Engineer: What is the target, and where does the binder sit?

Analyst: It is an archaeal protein containing a polymerase nucleotidyl transferase domain. The modelled site centres on a helix and a neighbouring strand. All structures and binding effects discussed here come from computation, not measurement.

Engineer: The target sequence is: MDKTANKIDKKTYQLIKKHLKFLKKFKPQKIILFGSRARGEHLEGSDVDLIIISENFQGVEFRERISRAYGLWDKKQNLDIICYTPEEIKKRINQLGIVQQAVKEGIEIKY

The starting binder, a 120-residue nanobody, is: EVQLVESGGGLVQAGGSLRLSCAASGFIFSINYMTWYRQAPGKEREWVAAIYDDGRANYADSVKGRFTISRDNSKNTVYLQMNSLKPEDTAVYYCNVLNFYSDFSAKAYWGQGTQVTVSS

Here is the predicted structure of the unmutated complex.
């Protein structure tokens, strides 16, 4: 996918680019920006909402994944981060809820 | 809402020790990841140490062997024992906690900070 075809807001990208570099350690198959920043409805102080999909989460307790992926986030905005394996996301995308909506409306981030 | 109260900062001579505390209160489900950061004047905020709910700890290279992070889960409190302090450790120290509202949702909270000043 061409990185220009699914642009995120430039201010949002600058806000999260250091953390995206950190997230490469998980060798993610996909990172999805969702929520108000993906819809273009955000304010400067709005949360950053991410889904991280990686096989390297296999066998890791769910809250531990979030803790590891949160890392050294130091921005004033809150980071909401959801971590799944590819197999887990496949199950969640077929259920009504926040994950289904996020994948449907979200922006895949090229990092 | 989660509220964080840092304490234990102050003025200390080089080579001295301080113990910082950060107590989390309010609406708390679970805190799996508690962190100390610091920010010196004119510098970016930098990570110092972090601790998981099972006691695993990680440290920045600049503080390894001198600082020890610990936690008391019954009080939702994280501690930072700072030994062999150097003037370079002078900064405002911030705690950061990750509070889980469910298996799928967490929010991070920041304290207002506590000043640590190390004189030569």
């Amino acid at each position: 996918m061409d990185k220009t075809a699914n642009k995120i807001d430039k201010k949002t990208y600058q806000l999260i680019k250091k953390h995206l570099k950190f997230l490469k350690k998980f060798k993610p198959q996909k990172i999805i920006l969702f929520g108000s920043r993906a819809r273009g409805e955000h304010l400067e102080g709005s949360d950053v909402d991410l889904i991280i999909i990686s096989e390297n989460f296999q066998g890791v307790e769910f809250r531990e994944r979030i803790s590891r992926a949160y890392g050294l986030w130091d921005k004033k905005q809150n980071l909401d981060i959801i971590c799944y394996t590819p197999e887990e996301i496949k199950k969640r995308i077929n259920q009504l809820g926040i994950v289904q909506q996020a994948v449907k409306e979200g922006i895949e981030i090229k990092y | 809402e989660v509220q964080l109260v840092e304490s234990g900062g102050g003025l200390v001579q080089a080579g001295g020790s301080l113990r910082l505390s950060c107590a989390a209160s309010g609406f708390i489900f679970s805190i799996n990841y508690m962190t100390w950061y610091r920010q010196a004047p004119g510098k970016e905020r930098e990570w110092v140490a972090a601790i998981y709910d099972d006691g695993r700890a990680n440290y920045a290279d600049s503080v390894k062997g001198r600082f020890t992070i610990s936690r008391d889960n019954s009080k939702n409190t994280v501690y930072l024992q700072m030994n062999s302090l150097k003037p370079e450790d002078t900064a405002v120290y911030y705690c950061n906690v990750l509070n889980f509202y469910s298996d799928f949702s967490a929010k991070a909270y920041w304290g207002q900070g506590t000043q640590v000043t190390v004189s030569s």

How do we refer to positions?

Analyst: Sequentially along each chain, without antibody numbering. The target's helix includes F62 to Y70, and its strand L79 to Y84. Mutations are always in the binder, and each mutant is compared with the reference, the best design so far. That is initially the starting nanobody, which has no reliably predicted placement on the target.

Engineer: How would you characterise the binding outcome of Y33Q/Y52T/F100N?

Analyst: Impaired binding is predicted. An aromatic residue in each of the three CDR loops becomes smaller and polar. Neither design docks convincingly, so contacts cannot explain the difference.

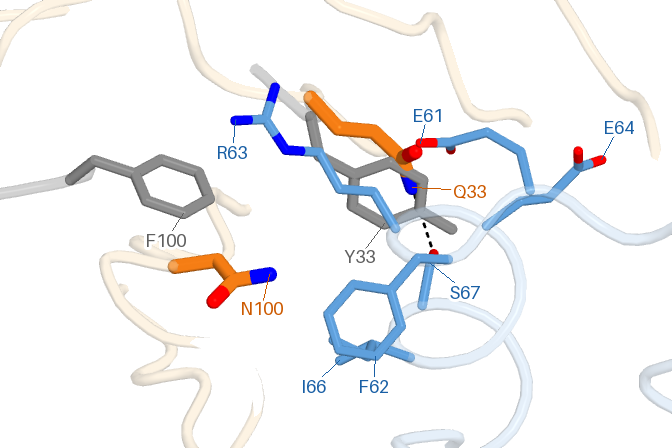
Y33Q and F100N near target E61 to E64, I66 and S67, with the old binder laid onto the new pose, old side chains gray, new ones orange and target residues blue. Each close-up shows one of several predicted models, with close polar atoms joined by dashes; some don't hold up in repeat predictions, and the text doesn't count them.

Engineer: Is A106F favourable or unfavourable for binding?

Analyst: Favourable, in the prediction. A definite pose emerges, with the new CDR3 ring against target I66 and Y70. It probably covers hydrophobic surface that alanine's methyl group cannot reach. This mutant becomes the reference.

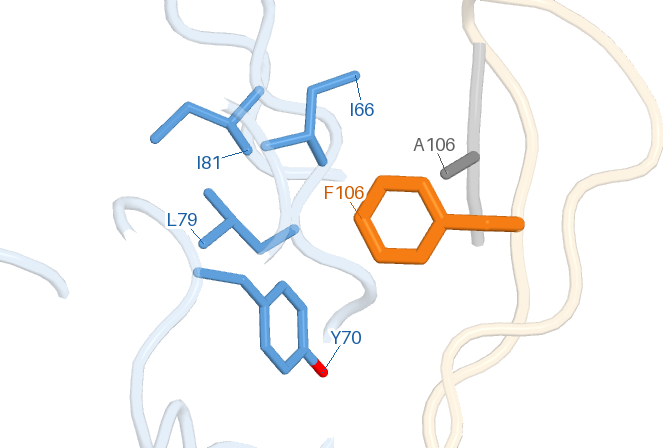
A106F with target I66, Y70, L79 and I81.

Engineer: With R56P, is binding tightened or loosened?

Analyst: Loosened, by the look of the model. The CDR2 arginine forms a salt bridge with target E61, whereas proline makes no lasting contact. Proline also restricts the backbone, so the lost charge need not be the cause.

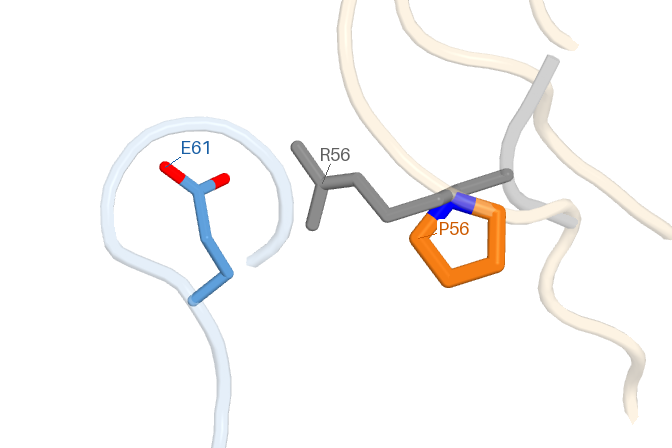
R56P with target E61.

Engineer: Would you keep F100L or drop it?

Analyst: Drop it; predicted binding suffers. In CDR3, F100 rests against target R63 and I66, and with leucine the pose becomes uncertain. Leucine is hydrophobic too, so the ring's broad, flat shape may be what matters.

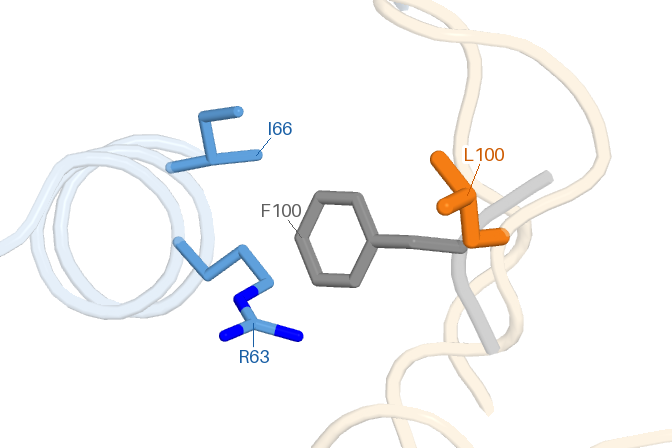
F100L with target R63 and I66.

Engineer: Is Y33L/Y52P/F106S a stronger binder than the reference, or a weaker one?

Analyst: A weaker one, as modelled. In the reference, Y33 touches target S67, Y52 hydrogen bonds to target E61, and F106 covers target I66 and Y70. The mutant gives up all three rings and has no dependable pose, but the blame cannot be divided among them.

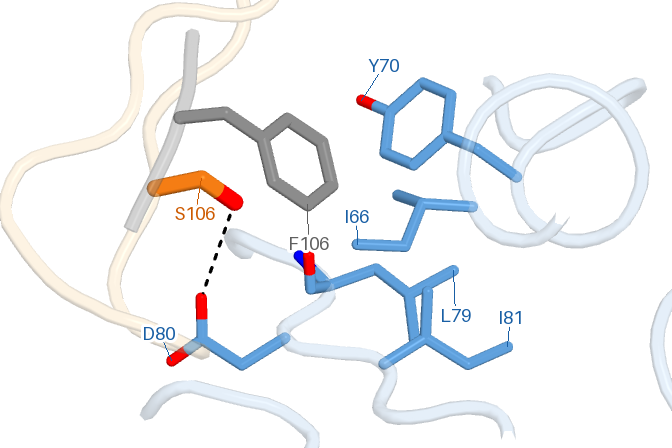
F106S with target I66, Y70, L79, D80 and I81.

Engineer: What is the binding outcome of Y33V?

Analyst: Improved binding is predicted. This CDR1 position trades tyrosine's contact with target S67 for valine's with target R63. Binder I31 also comes against R63, and binder D53 gains a salt bridge to it. The smaller side chain may let both loops settle around that arginine. The reference is now Y33V/A106F.

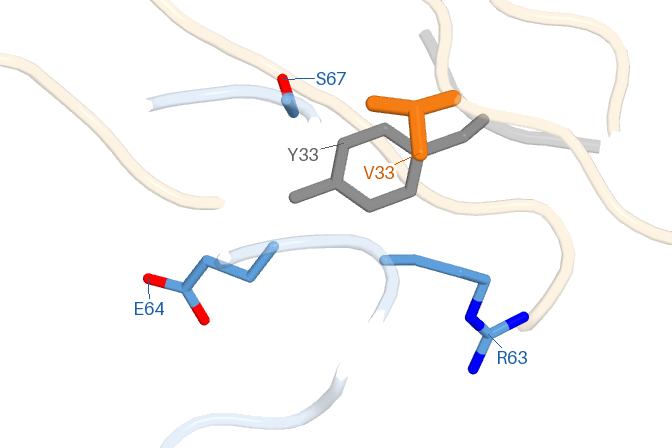
Y33V with target R63, E64 and S67.

Engineer: Does D53Y favour binding or work against it?

Analyst: It is predicted to be unfavourable. The CDR2 aspartate's salt bridge to target R63 disappears, and tyrosine finds no stable partner. Binder V33 gains contact with target S67, but that apparently does not replace the charge pair.

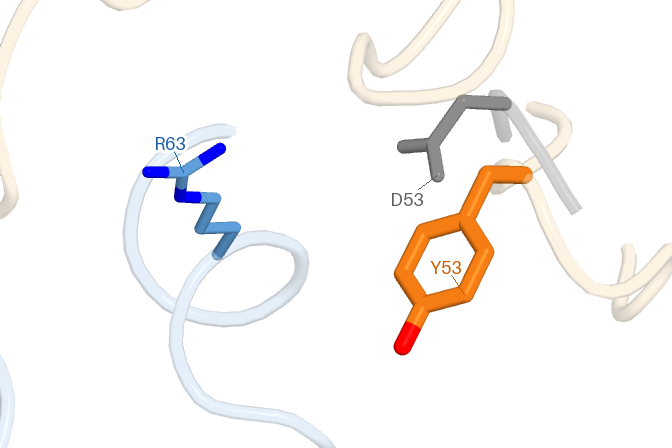
D53Y with target R63.

Engineer: Does R56Y tighten or loosen binding?

Analyst: It loosens it greatly, going by the prediction. In this reference, R56 pairs with target E61 and E64, though it also lies near the positive R63. With tyrosine, no reliable pose remains. The cause could be the bulky ring, the lost charge or both.

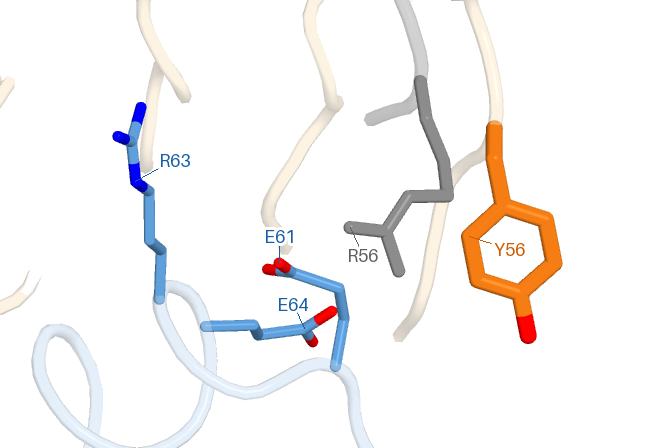
R56Y with target E61, R63 and E64.

Engineer: Keep or drop N58R/D103E/F104V?

Analyst: Keep it; computed binding improves. In CDR2, N58's hydrogen bond to target E64 gives way to an arginine that lies along E64 and forms a salt bridge with it, despite the target's positive R68 nearby. In CDR3, D103 touches only target F62, while the longer glutamate also hydrogen bonds to target Y84 and pairs with target R92. V104 meets target I82 and I98, just as phenylalanine does. The new charge pairs plausibly help, though no mutation is isolated. All three join the reference.

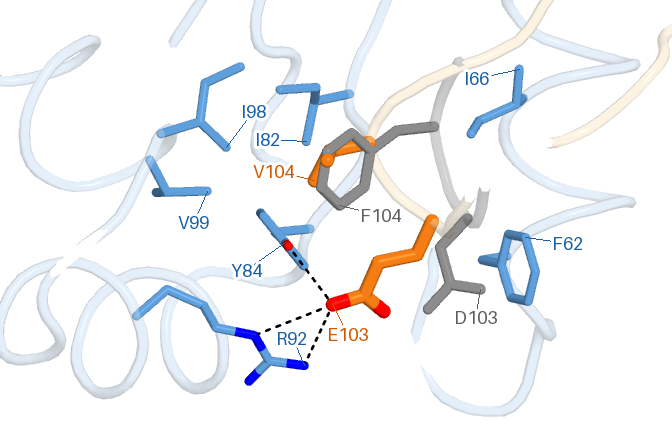
F104V and D103E with target F62, I66, I82, Y84, R92, I98 and V99.

Engineer: Which describes I31N/R58G/E103D better, a stronger binder or a weaker one?

Analyst: A much weaker one, in the prediction. I31 only brushes target F62 and R63, and asparagine adds a hydrogen bond to R63. But G58 abandons target E64, and the shorter D103 loses target Y84 and R92, merely grazing F62. Binder D54 also loses its salt bridge to R63, and binder F100 its contact with F62. New contacts from binder W47 and V104 do not appear to compensate. This fits a role for the long charged side chains, without singling either out.

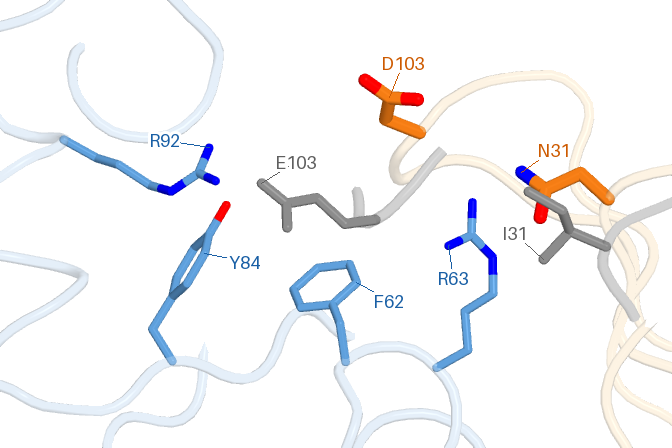
E103D and I31N with target F62, R63, Y84 and R92.

Engineer: How would you characterise binding with F106L?

Analyst: Severely impaired, as computed. In the reference, the ring spans target I66 and Y70 on the helix and D80 and I81 on the strand. Leucine keeps Y70 and makes a backbone hydrogen bond to D80, but loses I66 and I81. The salt bridge from binder D54 to target R63 also goes. The ring seems to fit between helix and strand in a way leucine cannot.

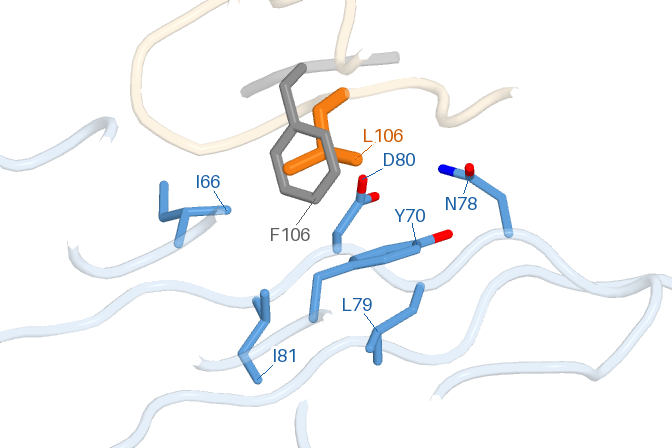
F106L with target I66, Y70 and N78 to I81.

Engineer: Is F106A favourable or unfavourable?

Analyst: Unfavourable, according to the model. Alanine leaves the helix and only skims target N78, L79 and D80. Binder E103 loses target R92, and binder V104 loses target I98, suggesting that the ring steadies its part of CDR3. The contacts do not explain why alanine costs less than leucine.

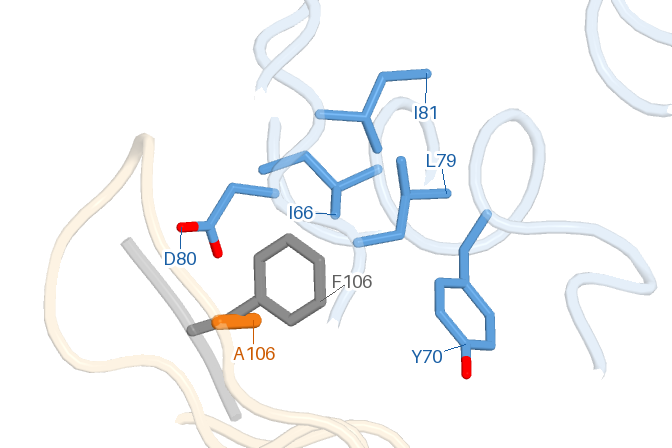
F106A with target I66, Y70, L79, D80 and I81.

Engineer: With N96L/L98M/S102D, is binding tightened or loosened?

Analyst: Seemingly neither; predicted binding is about the same. Within CDR3, L96 sits more firmly on target Y70 than asparagine does, M98 keeps leucine's contacts with target S67 and Y70, and position 102 still only grazes target F62. Binder framework residue E44 gains target K21 and F22, including a salt bridge to the lysine, while binder D54 loses target R63. Gains and losses may cancel, and the reference stays.

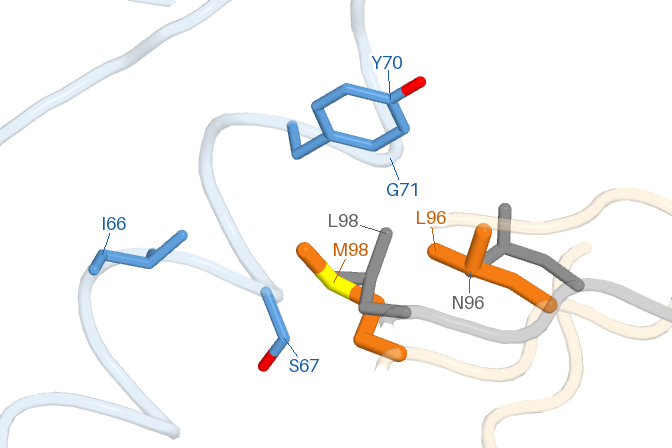
L98M and N96L with target I66, S67, Y70 and G71.

Engineer: Would you keep F106P or drop it?

Analyst: Drop it; binding is expected to suffer badly. The ring that joins the target's helix and strand is gone, and the model no longer places the binder reliably. Proline may also distort the CDR3 backbone.

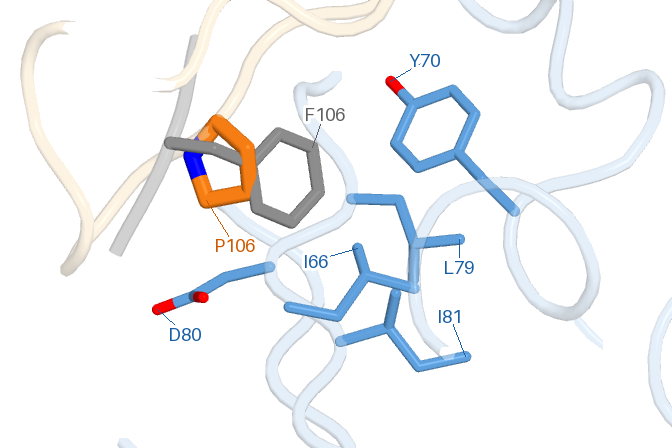
F106P with target I66, Y70, L79, D80 and I81.

Engineer: Is N32Q/L98Y/F100G a stronger binder or a weaker one?

Analyst: A far weaker one, as predicted. In the reference, CDR1's N32 makes slight contact with target R63, L98 lies on target S67 and Y70, and F100 covers target F62, R63 and I66. The mutant has no trustworthy pose. Either CDR3 mutation could disrupt the fit to the helix, but this combination cannot separate them.

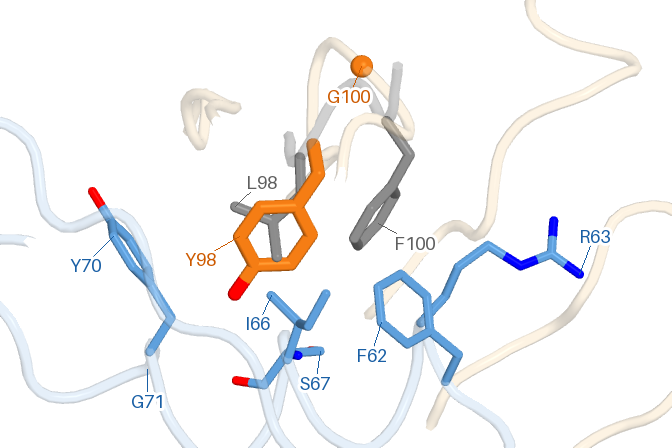
L98Y and F100G with target F62, R63, I66, S67, Y70 and G71.

Engineer: What is the binding outcome of L98Y alone?

Analyst: Heavily impaired binding is predicted, again without a settled pose, so this mutation is damaging by itself. The space against target S67 and Y70 accepts leucine, and methionine in combination, but is probably too tight for a rigid tyrosine ring.

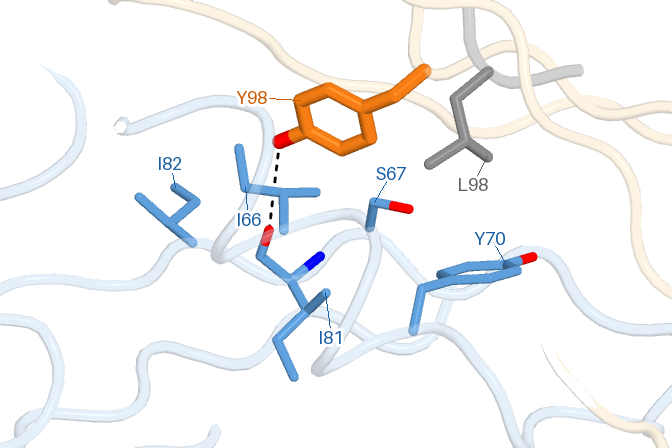
L98Y with target I66, S67, Y70, I81 and I82.

Engineer: Is R56I favourable or unfavourable for binding?

Analyst: Neither; it looks neutral in the model, so the reference stays. Isoleucine makes no persistent contact, giving up both the salt bridge to target E61 and the likely repulsion from target R63. The bridge therefore seems dispensable, and the trouble with proline and tyrosine may lie in their shapes.

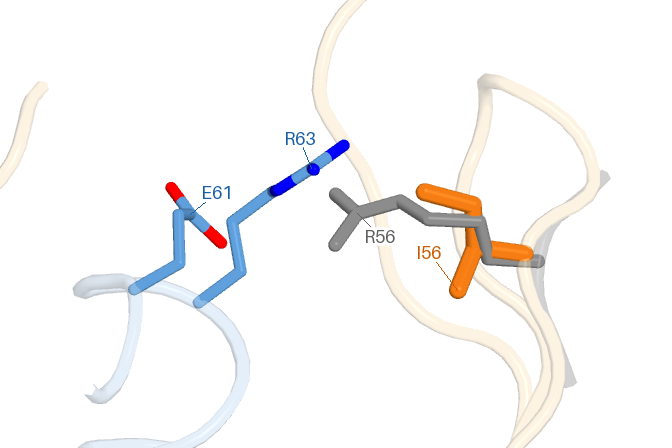
R56I with target E61 and R63.

Engineer: Does F100W tighten binding or loosen it?

Analyst: It loosens it sharply, by the look of the prediction. Phenylalanine nestles against target F62, R63 and I66, while tryptophan leaves the pose unresolved. Since leucine also does worse, this spot seems to need a ring of about phenylalanine's size.

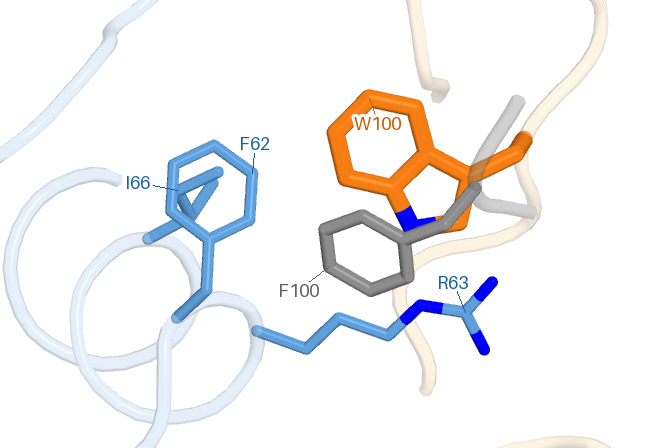
F100W with target F62, R63 and I66.

Engineer: Which design is best overall?

Analyst: Y33V/N58R/D103E/F104V/A106F. It is predicted to bind far better than the start, with moderate confidence in its interface. Its sequence is: EVQLVESGGGLVQAGGSLRLSCAASGFIFSINVMTWYRQAPGKEREWVAAIYDDGRARYADSVKGRFTISRDNSKNTVYLQMNSLKPEDTAVYYCNVLNFYSEVSFKAYWGQGTQVTVSS

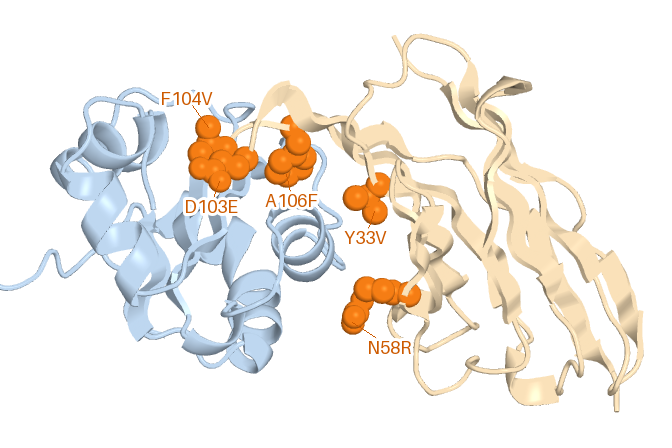
The whole final complex, with the target pale blue, the binder pale orange and side chains that differ from the start as orange spheres.

Engineer: What does this target want from a binder?

Analyst: The predictions favour a closely fitted hydrophobic core from CDR3. That means phenylalanine at binder position 106 between the target's helix and strand, phenylalanine at 100 against target F62, R63 and I66, and a non-aromatic hydrophobic residue such as leucine at 98. Valine appears sufficient at 104. Binder framework residues Y37, R45 and W110 add contacts around target Y70 to L72, though none is varied here.

Around that core, they favour a small valine at binder 33 and aspartate at 53, both facing target R63. Arginine at 58 for target E64 and glutamate at 103 for target Y84 and R92 also look useful, on evidence from combined mutations only. Position 56 can do without its salt bridge.

They argue against proline or tyrosine at 56, tyrosine at 53 or 98, and replacing either core phenylalanine, even with another hydrophobic residue.